Minibinder variants against a glyoxalase-like domain protein

The target is a glyoxalase-like domain-containing protein from Actinomycetes. The site considered here spans two helical stretches, a short piece of strand and the neighbouring loops.

Target sequence: MADAPARFKDLCLDATDHHALADWWCAAIGYVRRDELEDAGTPEEDEPRPHDWPVPIVDPAGEGPLMWIVPVPEPKTVKNRMHFDVVGETWPLLSAGATLVREADDEIEWSVLADPEGNEFCVFAPE

The binder is a 67-residue minibinder with an N-terminal loop and three helices.

Starting sequence: SFGRYTLTEENKRRIRAQVDRDYKKLIAEGFDEKLVDDFKQVFADGLEASDPDILAEAYRMYRKIKQ

Backbone model:
Amino acid sequence: MADAPARFKDLCLDATDHHALADWWCAAIGYVRRDELEDAGTPEEDEPRPHDWPVPIVDPAGEGPLMWIVPVPEPKTVKNRMHFDVVGETWPLLSAGATLVREADDEIEWSVLADPEGNEFCVFAPE
Amino acid sequence: SFGRYTLTEENKRRIRAQVDRDYKKLIAEGFDEKLVDDFKQVFADGLEASDPDILAEAYRMYRKIKQ
Repeated sequence: MADAPARFKDLCLDATDHHALADWWCAAIGYVRRDELEDAGTPEEDEPRPHDWPVPIVDPAGEGPLMWIVPVPEPKTVKNRMHFDVVGETWPLLSAGATLVREADDEIEWSVLADPEGNEFCVFAPE
Repeated sequence: SFGRYTLTEENKRRIRAQVDRDYKKLIAEGFDEKLVDDFKQVFADGLEASDPDILAEAYRMYRKIKQ
């Protein structure tokens, strides 16, 4: 599919408290804020960034996509039609403010959690 | 760090039940009893304090036992 008219670039996730949710996802999947990444280029000067700007978080290994955590005033009200799949343990996420939507059972091998703002995602057990 | 989000009482009950089951399985499967007891103690301390940093340490201890 080398001739597609577009190519995937980044993920965006809307949040009402975008700094807090950015930190939450960094801790959950091992991402870091882009301005904390030592190899993001030349060291940044001490320039203030407006608090209300989107927060970019990155995979420090360079493998996963850039995620922008974007401030919006409206809370989530309906089920998301797109979600992440992650590999890991559920109880540390629950201890940090995630909620359980559905626990893995005989029918499904994954659990469904929601992040602190209610965004659904699936957790698959580590091997 | 997960930031400012805190542990709810509902989540406390749920993760305590999950970890209690995991504890019994680890003992039954013959993992080092001293390491498993140390993990349980750090987990219990973190849960009582509702302290995510202590609970993160308990999780790291759990991972080491399983590996």

All structures and binding effects described here are predictions, and none has been measured. Each mutant is built on and compared with the reference, meaning the best design up to that point. The first reference is the starting design, which cannot be placed reliably on the target.

Mutant p.Arg21Asn/p.Leu55Lys removes a charge from binder helix 1 and adds one to helix 3, at positions with no assignable contacts. Predicted affinity falls. The mutant's placement is also uncertain, so contacts offer no explanation.

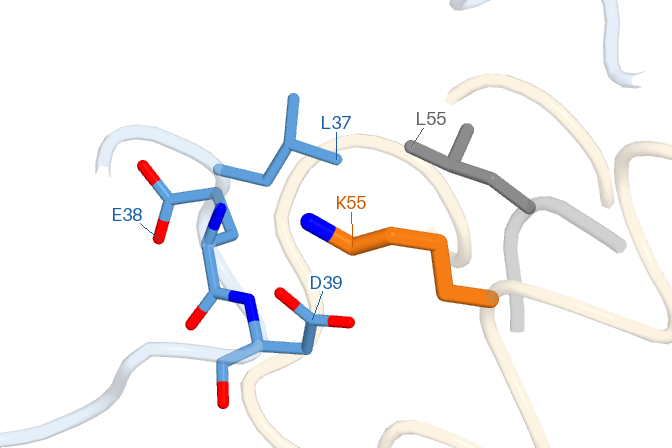
Replacement p.Leu55Lys near target Leu37, Glu38 and Asp39, with the old binder laid onto the new pose, the old side chain gray, the new one orange and target residues blue. Dashes in these pictures mark polar contacts in a single prediction; the text follows the consensus of the predictions, so the two can differ.

In the binder's N-terminal loop, p.Arg4Ser/p.Tyr5Met replaces a basic and an aromatic residue whose partners are undefined. The modelled interface deteriorates. No dependable binding mode emerges, and the two effects cannot be separated.

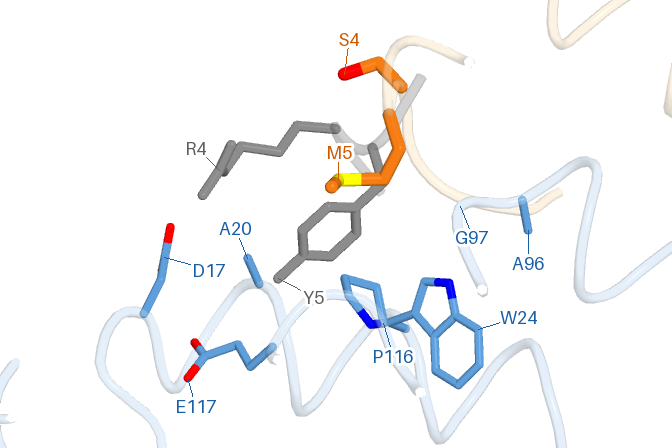
Replacements p.Arg4Ser/p.Tyr5Met, with target Asp17, Ala20, Trp24 and Pro116.

Mutant p.Asn11Met exchanges a short amide in helix 1, again without known partners, for a longer nonpolar chain. Predicted affinity falls, and the starting design remains the reference. The binder still has no settled position, though the result suggests that asparagine's size or polarity is useful.

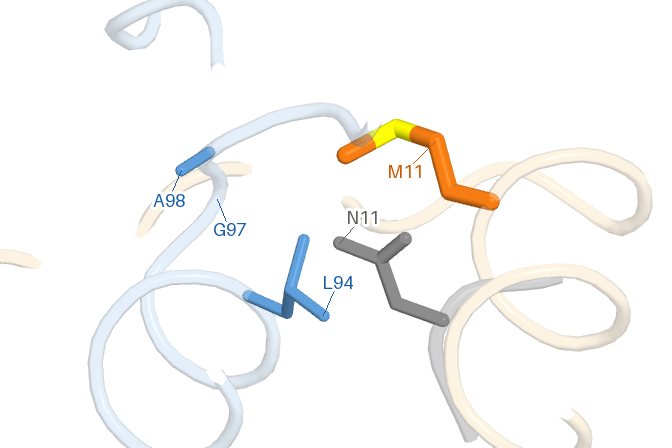
Replacement p.Asn11Met beside target Leu94, Gly97 and Ala98.

On helix 3, p.Tyr59Trp enlarges an aromatic residue whose contacts are unresolved. The modelled interface improves, and this mutant becomes the reference. The binder now takes a defined position, with its Trp59 lying against target Trp91 and Pro92 and hydrogen bonding to target Ser95. The broader indole ring probably covers this nonpolar patch better than a phenol can.

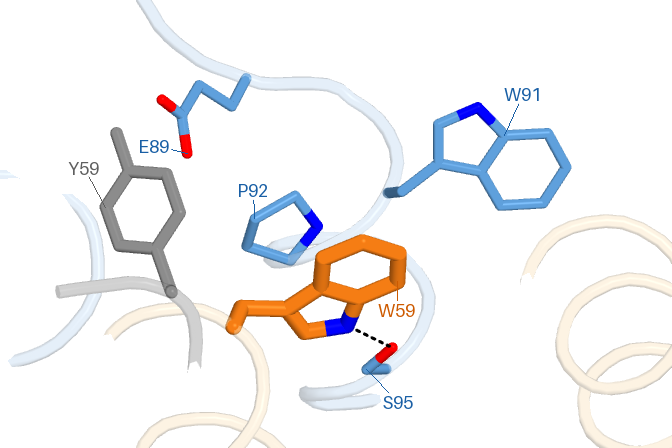
Replacement p.Tyr59Trp, with target Glu89, Trp91, Pro92 and Ser95.

Next is p.Tyr5Leu/p.Leu55Val. Binder Tyr5 sits among target Ala20, Leu21, Trp24 and Pro116 and hydrogen bonds to the Leu21 backbone, while binder Leu55 rests on target Ser95. Predicted affinity falls sharply, and the binder loses its defined position. Leucine has neither tyrosine's ring nor its hydroxyl, a plausible cause, although valine's poor fit to helices may contribute.

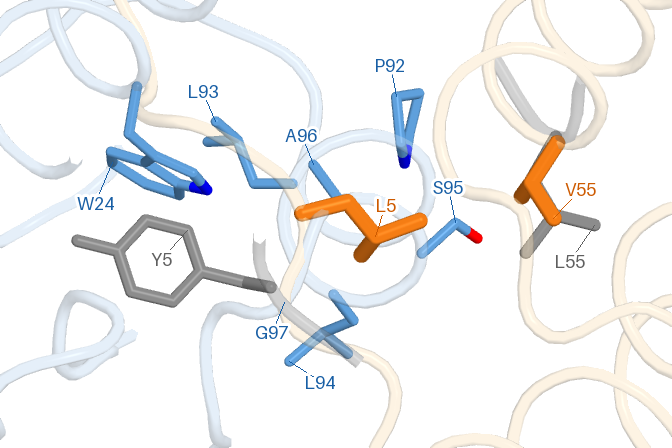
Mutant p.Tyr5Leu/p.Leu55Val laid onto the earlier design's pose, with target Trp24 and Pro92 through Gly97.

Mutant p.Ser1Thr/p.Trp59Phe alters the terminal serine, which grazes target Asp23, Trp24 and Ala27, and the indole on target Trp91 and Pro92. The modelled interface deteriorates and no longer has a trustworthy geometry. Phenylalanine is smaller and cannot hydrogen bond to target Ser95, which probably matters more than the terminal change.

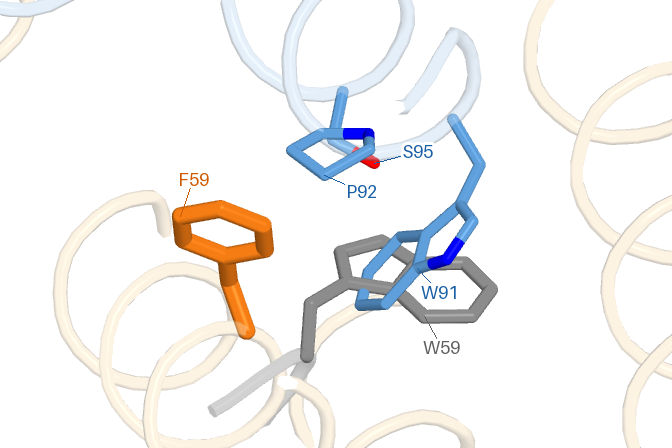
Replacement p.Trp59Phe, with target Trp91, Pro92 and Ser95.

In p.Pro52Val/p.Trp59Leu, the same tryptophan changes along with a helix 3 proline that touches target Ala96. A large fall in predicted affinity follows. The new contacts cannot be assigned, but losing the flat aromatic surface is a likely reason, with the proline's share unknown.

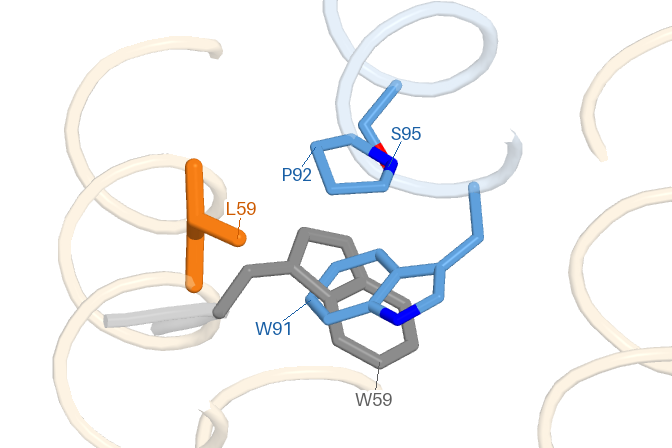
Replacement p.Trp59Leu, with target Trp91, Pro92 and Ser95.

Mutant p.Tyr5Ala/p.Asn11Ile changes the tyrosine beside target Trp24 and the asparagine that hydrogen bonds to the backbone of target Leu94 and Ala98. The modelled interface deteriorates severely, leaving the binder's placement uncertain. Neither new side chain can form hydrogen bonds, so both attachment points may be weakened at once.

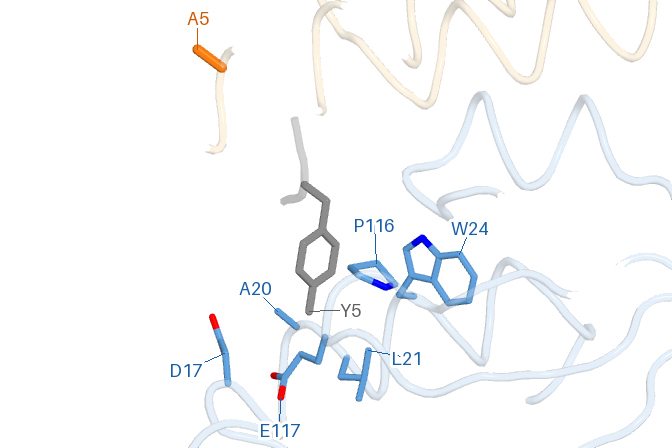
Replacement p.Tyr5Ala, with the mutant laid onto the earlier design's pose near target Ala20, Leu21, Trp24 and Pro116.

Both replacements in p.Leu55Ser/p.Trp59Ile lie on the face of helix 3 that meets target Trp91, Pro92 and Ser95. Predicted affinity falls steeply, and no reliable complex is obtained. The two smaller side chains presumably leave much of this patch uncovered.

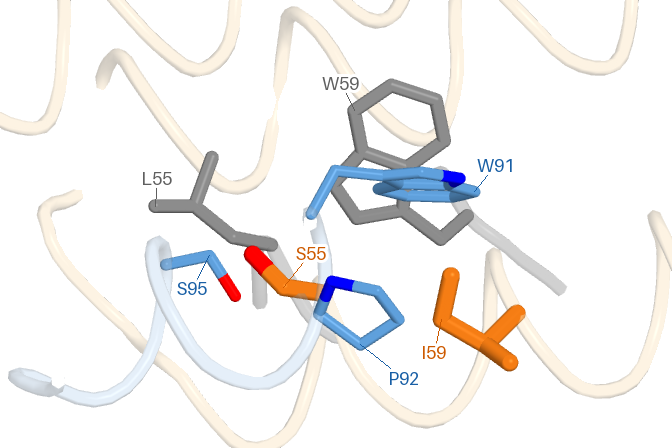
Replacements p.Leu55Ser/p.Trp59Ile, with target Trp91, Pro92 and Ser95.

Mutant p.Arg4Lys/p.Arg14Ile replaces a loop arginine that touches target Ala20 and a helix 1 arginine that lies against target Trp91 and Leu100. Predicted affinity rises greatly, and both replacements join Trp59 in the reference. Binder Lys4 keeps the Ala20 contact and forms a salt bridge with target Asp17, while binder Ile14 meets target Leu100.

The whole binder also shifts. Its Phe2 reaches target Leu93, its Asn11 settles against target Leu94, and its Gln18 trades contact with target Trp91 for a hydrogen bond to Thr90. Target Ser95 loses its contact with binder Leu55 and its hydrogen bond to binder Trp59. The charge pair, the nonpolar match and the shift could all contribute, so neither replacement can take sole credit.

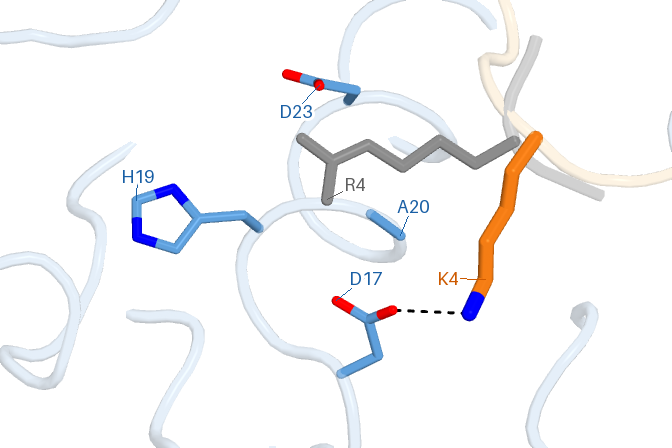
Replacement p.Arg4Lys, with target Asp17, His19, Ala20 and Asp23.

In p.Ala17Glu/p.Phe43Val, the helix 1 alanine has no lasting target contact, and the helix 2 phenylalanine leans on target Trp91. The modelled interface deteriorates. Binder Glu17 finds no partner, and Val43 only brushes the target tryptophan. Valine is probably too short to replace the ring, and contacts gained elsewhere do not appear to compensate.

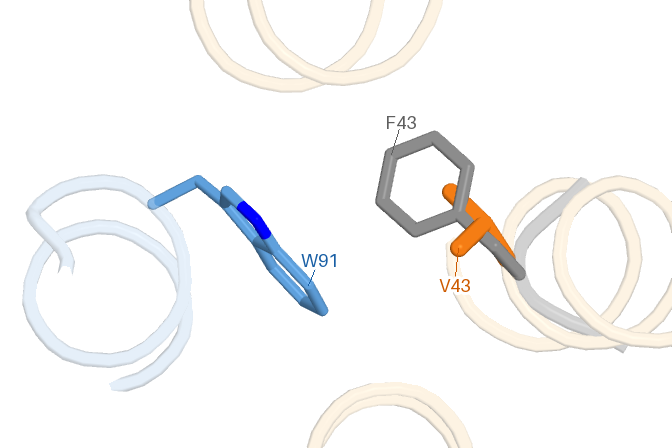
Replacement p.Phe43Val beside target Trp91.

Mutant p.Tyr5Val/p.Phe39Ile changes the tyrosine against target Ala20, Trp24 and Pro116 and another helix 2 phenylalanine on target Trp91. Predicted affinity falls a long way, and the binding mode becomes uncertain. The shorter, branched side chains may be unable to reach the surfaces that the rings cover.

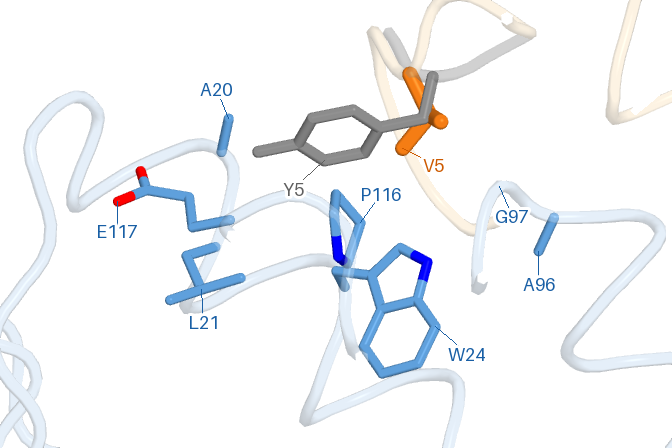
Replacement p.Tyr5Val, with target Ala20, Leu21, Trp24 and Pro116.

With p.Ser1Arg/p.Asn11Tyr, larger residues replace the serine that skims target Asp23 and Ala27 and the asparagine bonded to the backbone of target Leu94 and Ala98. The modelled interface deteriorates markedly. Binder Arg1 hardly reaches target Ala27. Binder Tyr11 contacts target Leu94 and Thr99 and bonds to the Leu100 backbone instead. Although binder Tyr5 gains contacts, Lys4 loses its salt bridge and Phe2 leaves target Leu93. The bulky ring may displace the N-terminal loop, though the arginine could also disturb it.

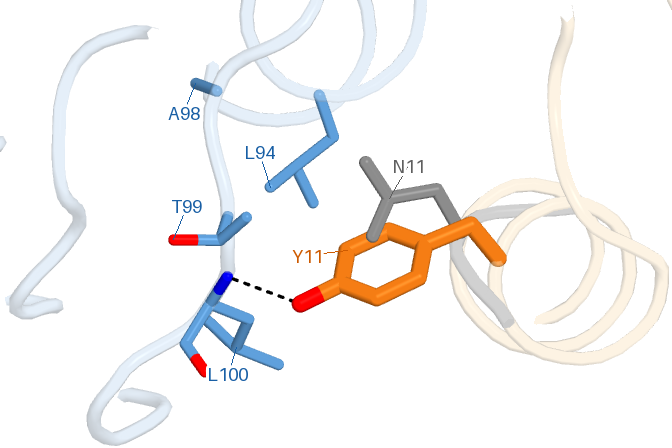
Replacement p.Asn11Tyr, with target Leu94, Ala98, Thr99 and Leu100.

Mutant p.Phe2Tyr/p.Gln18Glu adds a hydroxyl to the loop ring lodged among target Trp24, Ala27, Ala28, Leu93 and Ala96. It also puts an acid in place of the helix 1 amide bonded to target Thr90 and Glu103. Predicted affinity falls heavily. Binder Tyr2 loses target Leu93, and binder Tyr62 leaves target Glu89. Binder Glu18 keeps the Thr90 bond and touches target Trp91, but sits close to the negative Glu103. Charge repulsion and a polar group in a nonpolar pocket are both plausible costs.

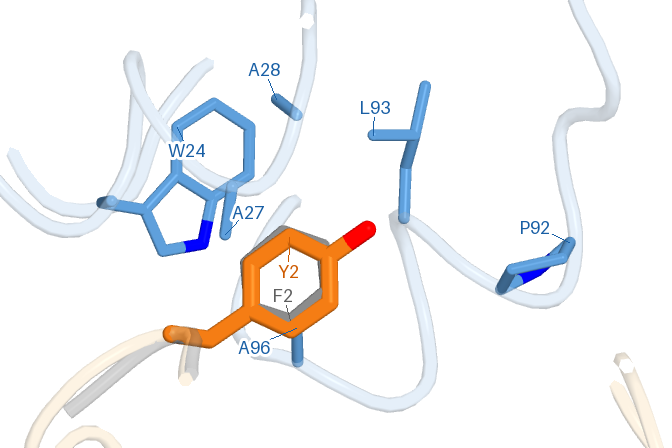
Replacement p.Phe2Tyr among target Trp24, Ala27, Ala28, Leu93 and Ala96.

In p.Ile15Val/p.Glu33Pro, the helix 1 isoleucine touches target Trp91, Leu94 and Ser95, while the helix 2 glutamate has no consistent partner. Predicted affinity is essentially unchanged, and the reference is kept. Binder Val15 retains the Trp91 and Leu94 contacts, and Pro33 stays off the interface. New hydrogen bonds from binder Leu7 and Gln18 to the target backbone may offset the small loss of packing.

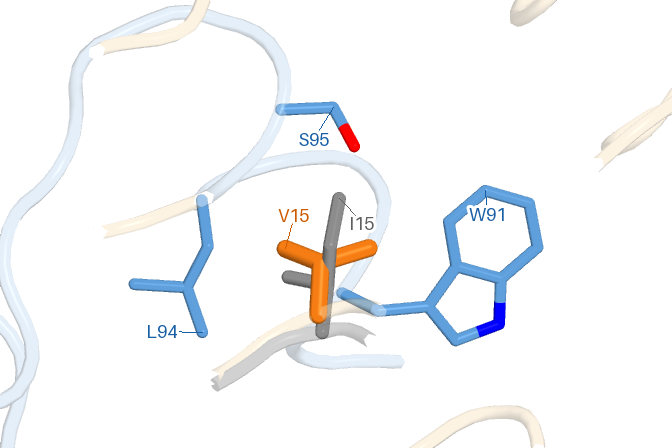
Replacement p.Ile15Val, with target Trp91, Leu94 and Ser95.

Mutant p.Thr6Pro/p.Pro52Gln changes a loop threonine that lightly touches target Gly97 and the helix 3 proline, which has no stable target contact in this reference. The modelled interface improves, and both replacements are carried forward. Binder Pro6 still only skims Gly97, while binder Gln52 and Gln18 gain hydrogen bonds to the backbone of target Ser95 and Trp91, respectively. These bonds may explain the gain, but proline could also help by stiffening the loop.

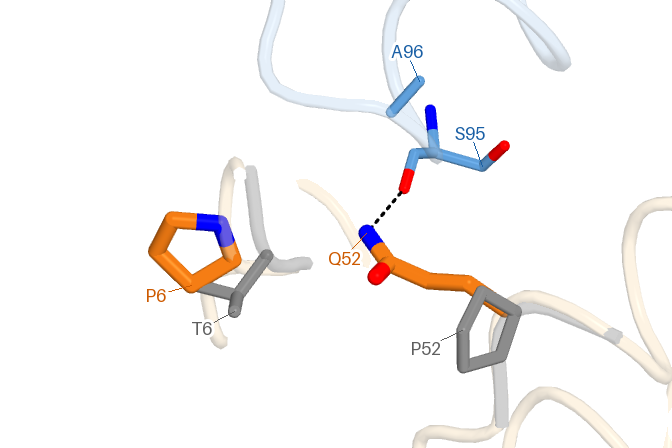
Replacements p.Thr6Pro/p.Pro52Gln, with target Ser95 and Ala96.

On helix 1, p.Asn11Tyr/p.Arg21His replaces the asparagine bonded to target Leu94 and Ala98 and an arginine that forms a salt bridge with target Glu103. Predicted affinity falls sharply, and the binder can no longer be placed with confidence. Tyrosine probably cannot reproduce the short amide's bonds, and histidine, shorter and mostly neutral, is unlikely to keep the salt bridge.

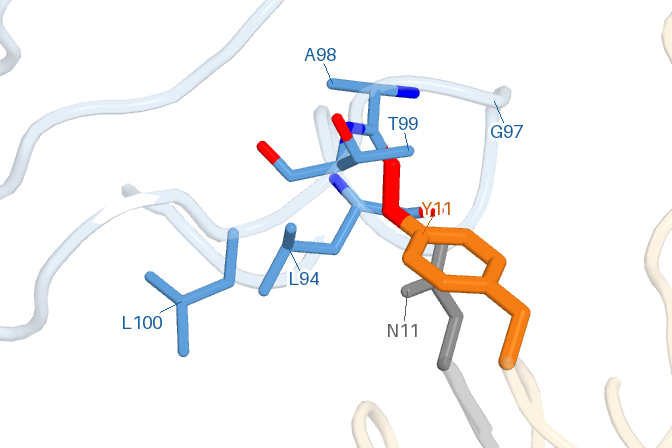
Replacement p.Asn11Tyr, with target Leu94 and Gly97 through Leu100.

The best design overall is p.Arg4Lys/p.Thr6Pro/p.Arg14Ile/p.Pro52Gln/p.Tyr59Trp. Its interface is modelled with confidence, and its predicted affinity is far above that of the start.

Final sequence: SFGKYPLTEENKRIIRAQVDRDYKKLIAEGFDEKLVDDFKQVFADGLEASDQDILAEAWRMYRKIKQ

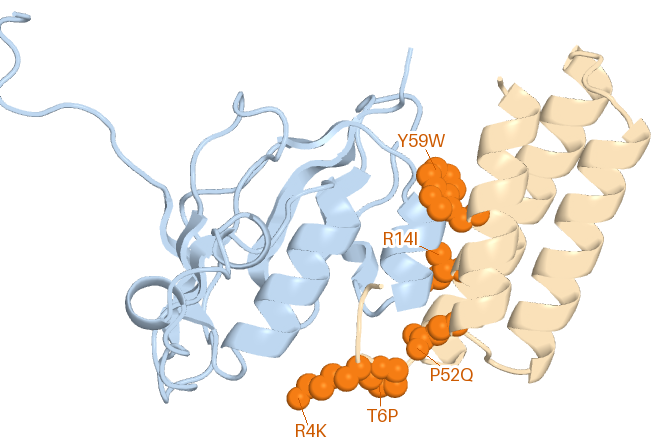
The whole final complex, with the target pale blue, the binder pale orange and side chains that differ from the start as orange spheres.

The predictions favor a binder that covers the nonpolar surfaces around two target tryptophans. At target Trp91, they favor binder Trp59, supported by the rings of Phe39 and Phe43 and by aliphatic residues at 15 and 19, with valine apparently tolerated at 15. At target Trp24, they favor binder Phe2 and Tyr5, the latter also bonding to the target Leu21 backbone. Binder Ile14 adds a nonpolar partner for target Leu100.

Around these patches, the favored polar residues are amides and bases. Binder Asn11, Gln18 and Gln52 hydrogen bond to the target backbone, and binder Lys4 and Arg21 pair with target Asp17 and Glu103. The predictions argue against shrinking the aromatic residues, placing nonpolar or bulky side chains at binder position 11, adding a hydroxyl at 2, or putting an acid at 18. Only p.Tyr59Trp and p.Asn11Met are tested alone, so the other preferences are inferred from paired replacements and modelled contacts.